# Minibinder design against a Xanthomonadaceae DUF4325 domain-containing protein

The starting design, an 80-residue minibinder, sat edge to edge with a strand of the target, a DUF4325 domain-containing protein from Xanthomonadaceae. All structures and outcomes here were computed, not measured.

Target sequence: MHSGEEFREDVARALLQQYEHVVFDLSGAAGYSSGFLDEAFGGLVRYYKIEELRQRIEIVAEDDPGAVETAWARIKDADKEARH

Starting design: SARRRVRRLILYPEGDPEVRVRDADGNVIDAELRRVGDANARELSVPESAASLRLTIDLEFPDPDSGEAQPIRLILEGPR

In silico complex, binder last:
């Protein structure tokens, strides 16, 4: 089991069920792999439409803006696969 | 105390995470993280007197590649 899947199921989903908006601030971390970002954020399209996610989450990484771009790319790709 | 009238979050962090909660002004909130149920679930609660619409939670989350926890900050707005 990847830590990204655990984060999605155990943290992200719980927060989104209880709050209208959640910021995931990854600043200061040593780096999150593309596999983590795919599981943690890309996997959210199982539960939320991408249009809703754009309104309800923000992903921040001041020291690694590439991680933010990767996370949203994974969300977009996962949404296309789920819709088609 | 008035802790029973607060936001409750169920989280499943591995190990013994360190948790710090702040309100929108940056003041430290006297938050409690408790084990609940049969799983490694944790209930995070804050006092009713800290009824802020915006809370910041600092956690350490496991990183399987390094074997060490990584920091993550969670900012919560608009309780449902």
């Amino acid at each position: 089991m990847h830590s990204g899947e655990e984060f999605r199921e155990d943290v992200a989903r719980a927060l989104l069920q209880q709050y209208e908006h959640v910021v995931f601030d990854l600043s200061g971390a040593a780096g999150y792999s593309s596999g983590f970002l795919d599981e943690a954020f890309g996997g959210l399209v199982r539960y939320y439409k991408i249009e809703e996610l754009r309104q309800r989450i923000e992903i921040v990484a001041e020291d690694d803006p590439g991680a933010v771009e990767t996370a949203w790319a994974r969300i977009k790709d996962a949404d296309k696969e789920a819709r088609h | 105390s008035a802790r029973r009238r607060v936001r409750r979050l169920i989280l499943y962090p591995e190990g013994d995470p360190e948790v710090r909660v702040r309100d929108a002004d940056g003041n430290v909130i006297d938050a409690e993280l408790r084990r609940v149920g049969d799983a490694n679930a944790r209930e995070l609660s804050v006092p009713e007197s800290a009824a802020s619409l915006r809370l910041t939670i600092d956690l350490e989350f496991p990183d399987p590649d390094s074997g060490e926890a990584q920091p993550i900050r969670l900012i919560l707005e608009g309780p449902r």

The binder's sixth strand and following loop, from Arg73 to Gly78, formed backbone hydrogen bonds along the target's Glu20–Asp25 strand. Binder Ile72, Leu74 and Leu76 met a hydrophobic surface including target Phe7, Leu15 and Phe24, while binder Arg80 formed a salt bridge with target Glu20. The binder's first strand and adjoining loop rested against target Asp10, Val11, Leu15 and Tyr19.

## Trial 1: R8Y/P62Q/Q70H

These mutations left predicted binding about unchanged and were not kept. Binder Tyr8 settled against target Val11 in a shifted pose, but His70 lacked Gln70's hydrogen bond to the target's Ala30 backbone. Position 62 made no lasting contact in either form. Gains and losses may have cancelled.

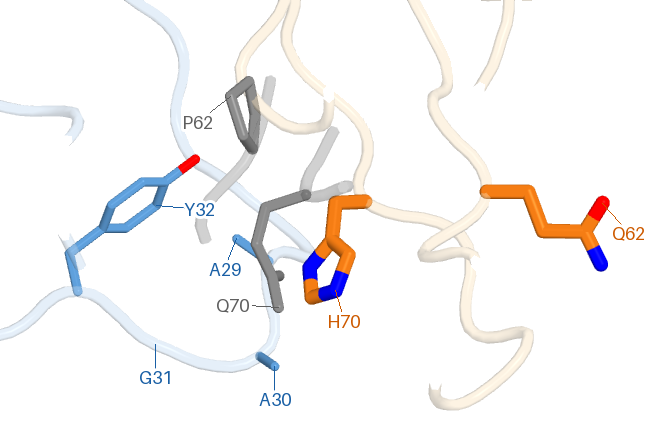
Q70H and P62Q with target Ala29 to Tyr32, showing old side chains in gray, new ones in orange and target residues in blue. In every panel, a dashed line is a polar contact in that particular model; the discussion ignores those that don't recur across predictions.

## Trial 2: E14S/D38E/S52N

The predicted effect was strongly negative, and the model could no longer place the binder reliably. None of these binder loop positions had held a steady contact with the target, so the contacts do not explain the result.

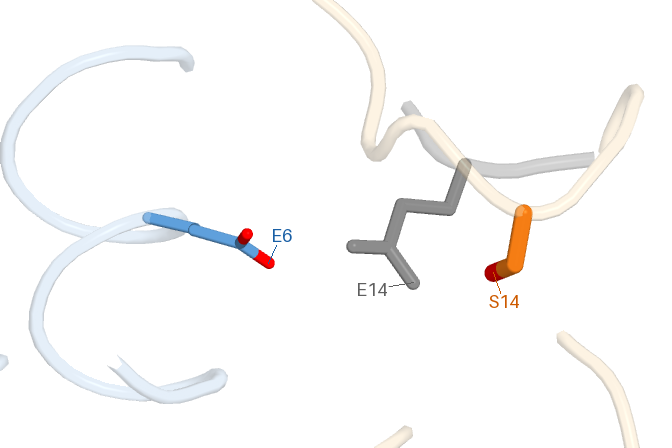
E14S with target Glu6.

## Trial 3: R7K/R73Q/E77L

This variant was far less likely to bind, by the model, and its position was uncertain. Binder Arg7 had hydrogen-bonded to target Tyr19, while Arg73 and Glu77 had paired with the target strand. Any of the three replacements could have been responsible.

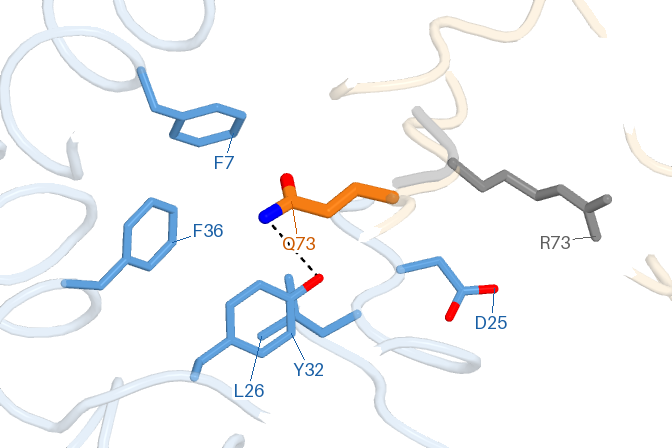
R73Q with target Phe7, Asp25, Leu26 and Tyr32.

## Trial 4: I72M/I75Y/R80K

The modelled interaction got much weaker, with no dependable pose. Binder Ile72 had lain against target Phe7 and Leu26, and Ile75 against Val23. Lysine kept Arg80's charge but not its broad, hydrogen-bonding guanidinium group. The individual effects could not be separated.

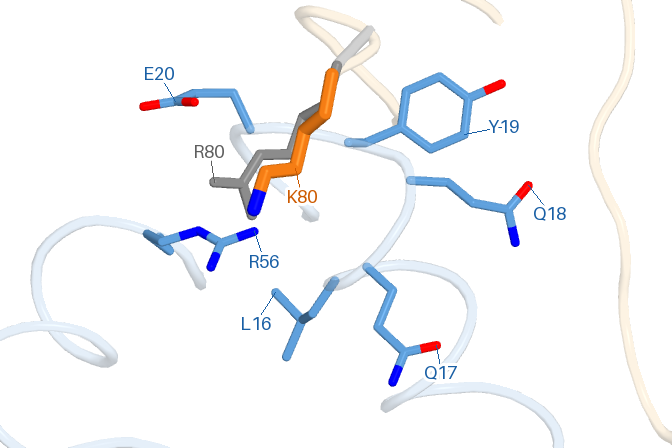
R80K with target Leu16 to Glu20 and Arg56.

## Trial 5: G78A

G78A was expected to reduce affinity sharply, and no convincing complex emerged. Binder Gly78 had made a backbone hydrogen bond with target Glu20 just beyond the strand's end. Glycine's small size or backbone freedom may matter there.

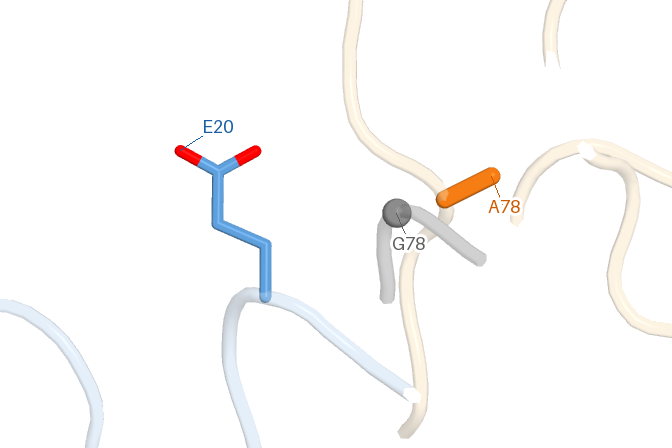
G78A with target Glu20.

## Trial 6: E77M

E77M had a large negative predicted effect. Binder Glu77 had paired with the backbone of target Glu20 and His21, whereas methionine only brushed Tyr19 and His21. Binder Arg80 also lost its hydrogen bond to target Leu16. A hydrophobic side chain seemed to unsettle this end of the pairing.

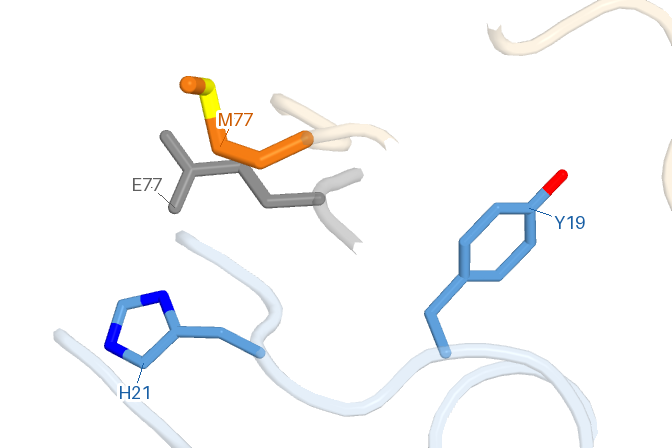
E77M with target Tyr19 and His21.

## Trial 7: P79V

With P79V, the model rated binding much less likely and found no reliable placement. Binder Pro79 had rested on target Tyr19. Valine is also nonpolar, which suggests that proline's ring shape or backbone restraint mattered.

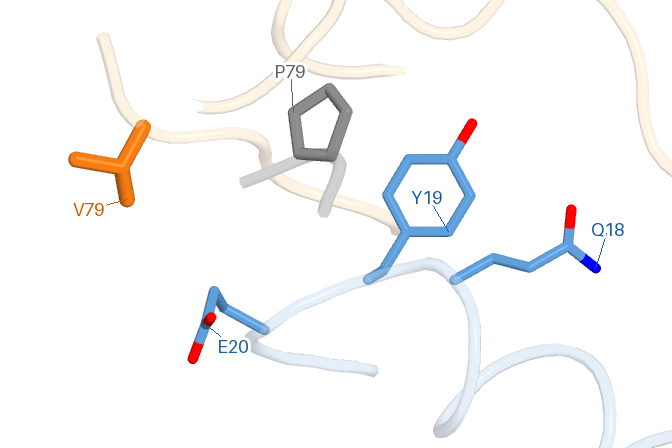
P79V, laid onto the earlier design's pose, with target Gln18, Tyr19 and Glu20.

## Trial 8: E77S

E77S was expected to enhance affinity, and this became the best design so far. Binder Ser77 kept glutamate's backbone hydrogen bonds to target Glu20 and His21, so the contacts do not explain the gain. Unlike methionine, serine is small and polar, and removing a negative charge near target Glu20 may have helped.

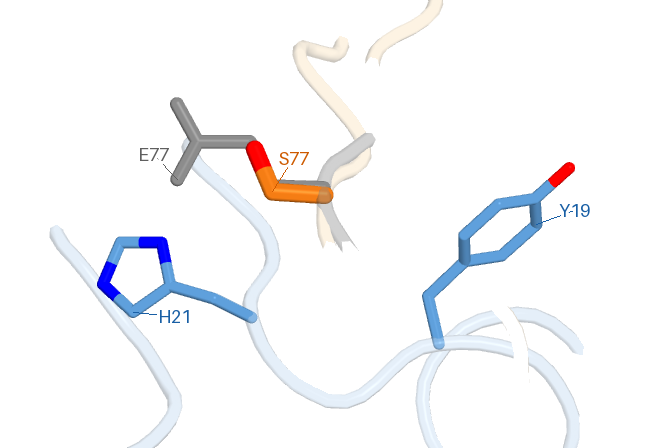
E77S with target Tyr19 and His21.

## Trial 9: G78A

With Ser77 in place, G78A again made the modelled interaction much weaker. Binder Ala78 kept the backbone bond to target Glu20 and pressed against that residue, while binder Arg80 lost its bond to target Leu16. The added methyl group may have displaced the tail.

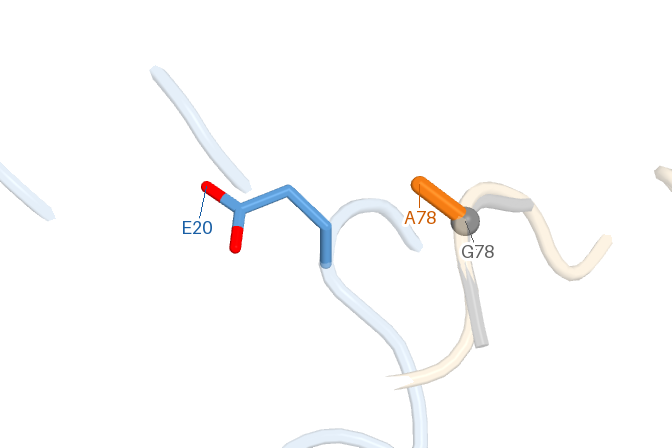
G78A with target Glu20.

## Trial 10: I72V

The predicted effect of I72V was strongly negative. In the Ser77 design, binder Ile72 lightly touched target Phe7, Asp25 and Tyr32. Valine, one carbon shorter, no longer reached Phe7, though so faint a contact only partly explains the drop.

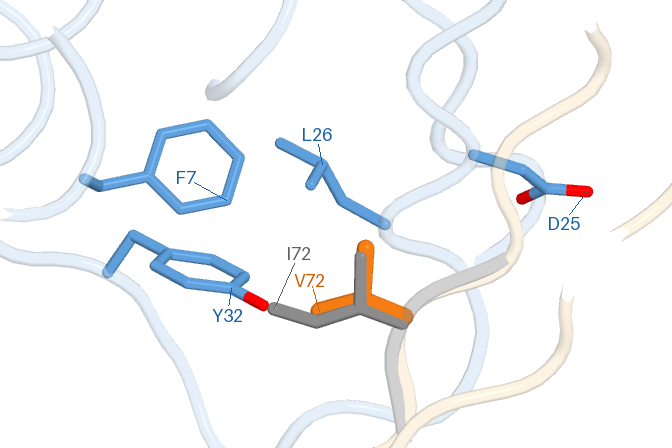
I72V with target Phe7, Asp25, Leu26 and Tyr32.

## Trial 11: P71W

P71W was expected to reduce affinity greatly. Binder Pro71 had fitted against target Gly28 and Ala29, but tryptophan merely grazed Ser27, and binder Ile10 lost its packing against target Asp10. The bulky indole probably could not nestle against this target loop.

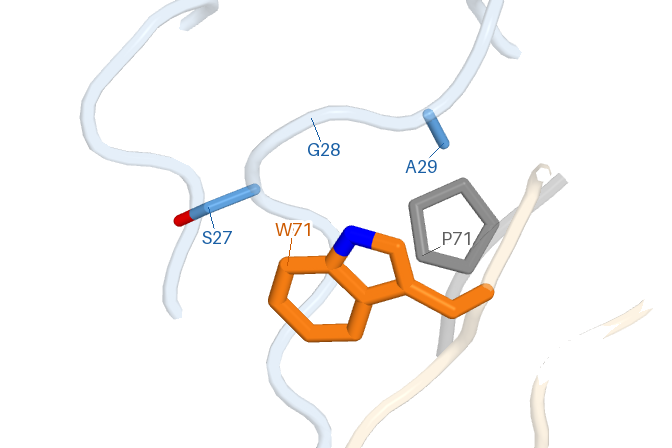
P71W with target Ser27, Gly28 and Ala29.

## Trial 12: R5E/I10T/I72V

Together, these made binding far less likely, by the model. Binder Glu5 lost Arg5's faint contact with target Gln18, and Thr10 gave up Ile10's backbone bond and close packing with target Asp10. Val72 did reach target Leu26, but I72V had already fared badly alone and might account for the loss.

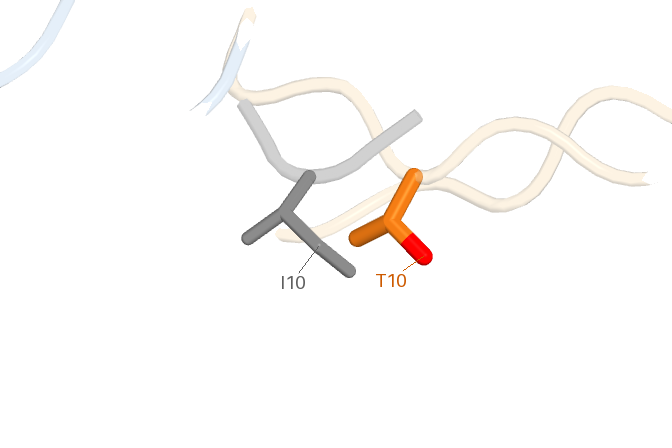
I10T, with the old binder laid onto the new pose and no target residue close enough to draw.

## Trial 13: P13I/R73I/L76E

The modelled interaction weakened greatly, leaving the pose unresolved. Binder Pro13 had only skimmed target Glu6, and Arg73 had lain along target Asp25. L76E put a charge where leucine had met target Leu15, Tyr19 and Val22, a plausible but untested cause.

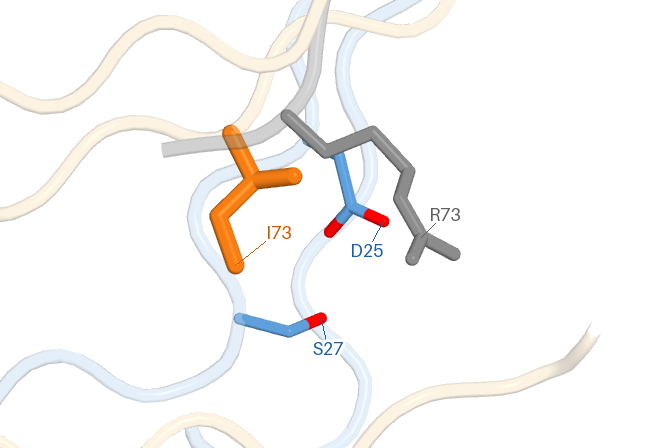
R73I with target Asp25 and Ser27.

## Trial 14: L9H/R73I/S77V

This combination had a large negative predicted effect and gave no trustworthy pose. It removed binder Leu9 from beside target Val11 and the positive Arg73 from beside target Asp25, and made position 77 hydrophobic again. No one mutation could be blamed.

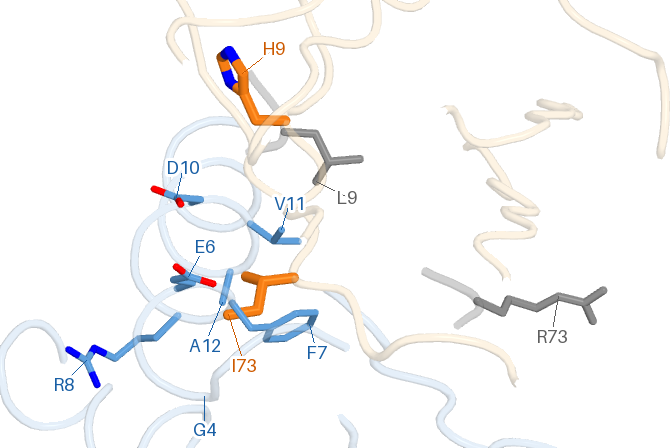
R73I and L9H, laid onto the earlier design's pose, with target Glu6, Phe7, Asp10 and Val11.

## Trial 15: R7A/L9T/P13K

The modelled interaction got stronger, and all three mutations joined Ser77 in the best design so far. Binder Ala7 lay loosely by target Asp10 and Val11, whereas Arg7 had brushed Gln18. Thr9 and Lys13 made no lasting contacts. However, binder Arg5 and Arg8 gained hydrogen bonds through their backbones to target Gln18 and Asp10, respectively, suggesting that the first strand had found a better seat.

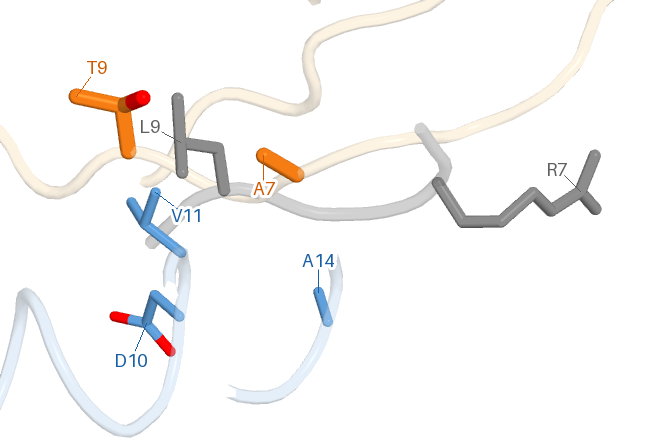
R7A and L9T, with the old binder laid onto the new pose, beside target Asp10, Val11 and Ala14.

## Trial 16: T9L/I72L/S77E

These mutations were expected to enhance affinity and were carried forward. Binder Leu9 returned to light contact with target Val11, and the restored Glu77 kept the strand pairing. Leu72 touched target Phe7 and Leu26 more loosely than isoleucine had, and also grazed Asp25 and Tyr32. Binder Pro71 lost a backbone bond to target Tyr32, but binder Ile10 and Phe61 gained contacts with target His2 and Met1. That wider footprint may explain the gain, which no single mutation can claim.

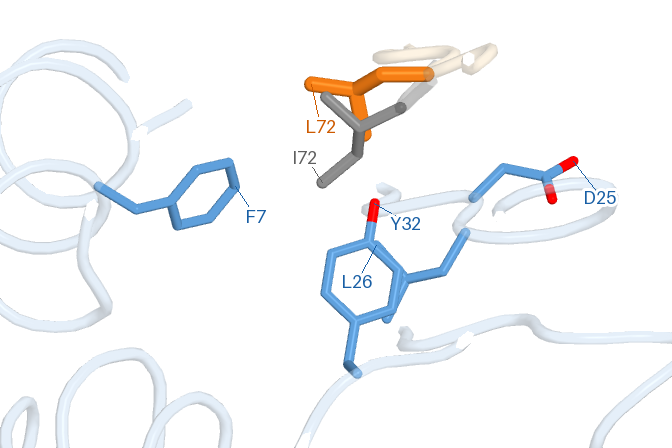
I72L with target Phe7, Asp25, Leu26 and Tyr32.

## Trial 17: I10K

The predicted effect of I10K was neutral, so Ile10 stayed. Binder Lys10 formed a salt bridge with target Glu6 but lost isoleucine's packing and backbone bond with target His2, apparently an even trade.

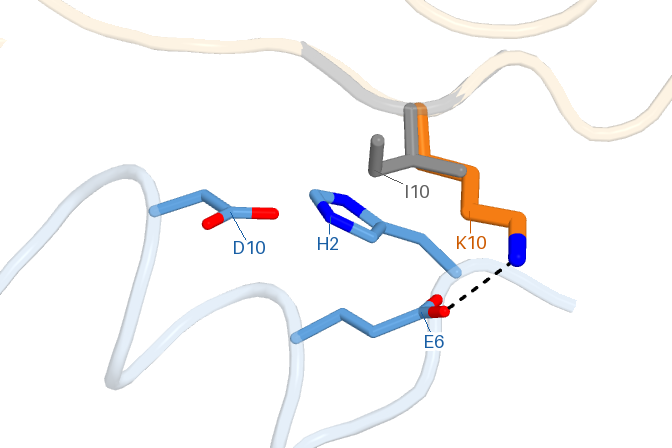
I10K with target His2, Glu6 and Asp10.

## The final design and what the target wants

The design from trial 16 was the best overall. It differed from the start only by R7A/P13K/I72L, yet had a confidently modelled interface and was predicted to bind far more strongly.

Final design: SARRRVARLILYKEGDPEVRVRDADGNVIDAELRRVGDANARELSVPESAASLRLTIDLEFPDPDSGEAQPLRLILEGPR

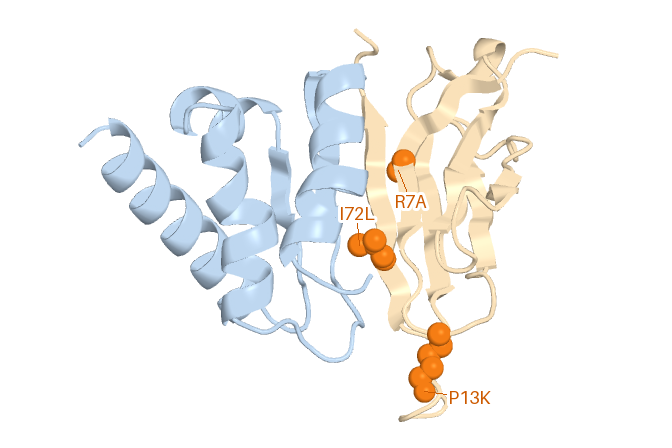
The final complex, with the target in pale blue, the binder in pale orange and side chains that differ from the start as orange spheres.

The predictions favored a binder strand paired along target Glu20–Asp25. Hydrophobic binder residues lined it, with Leu74 against target Phe24, Ile75 against Val23, and Leu76 against Leu15, Tyr19 and Val22. Binder Arg73 lay beside target Asp25. These positions were never mutated alone, so their importance is inferred mainly from contacts.

At the strand's ends, the model favored Pro71 against target Gly28 and Ala29, leucine or isoleucine at 72, and polar serine or glutamate at 77. The tail did best with Gly78, Pro79 against target Tyr19, and Arg80 by target Glu20. The binder's first strand added backbone bonds to target His2, Asp10 and Gln18, and position 10 accepted either isoleucine or lysine.

The clearest changes to avoid, by the predictions, were a bulky ring at 71, a shorter side chain at 72, a hydrophobic residue at 77, and replacement of Gly78 or Pro79.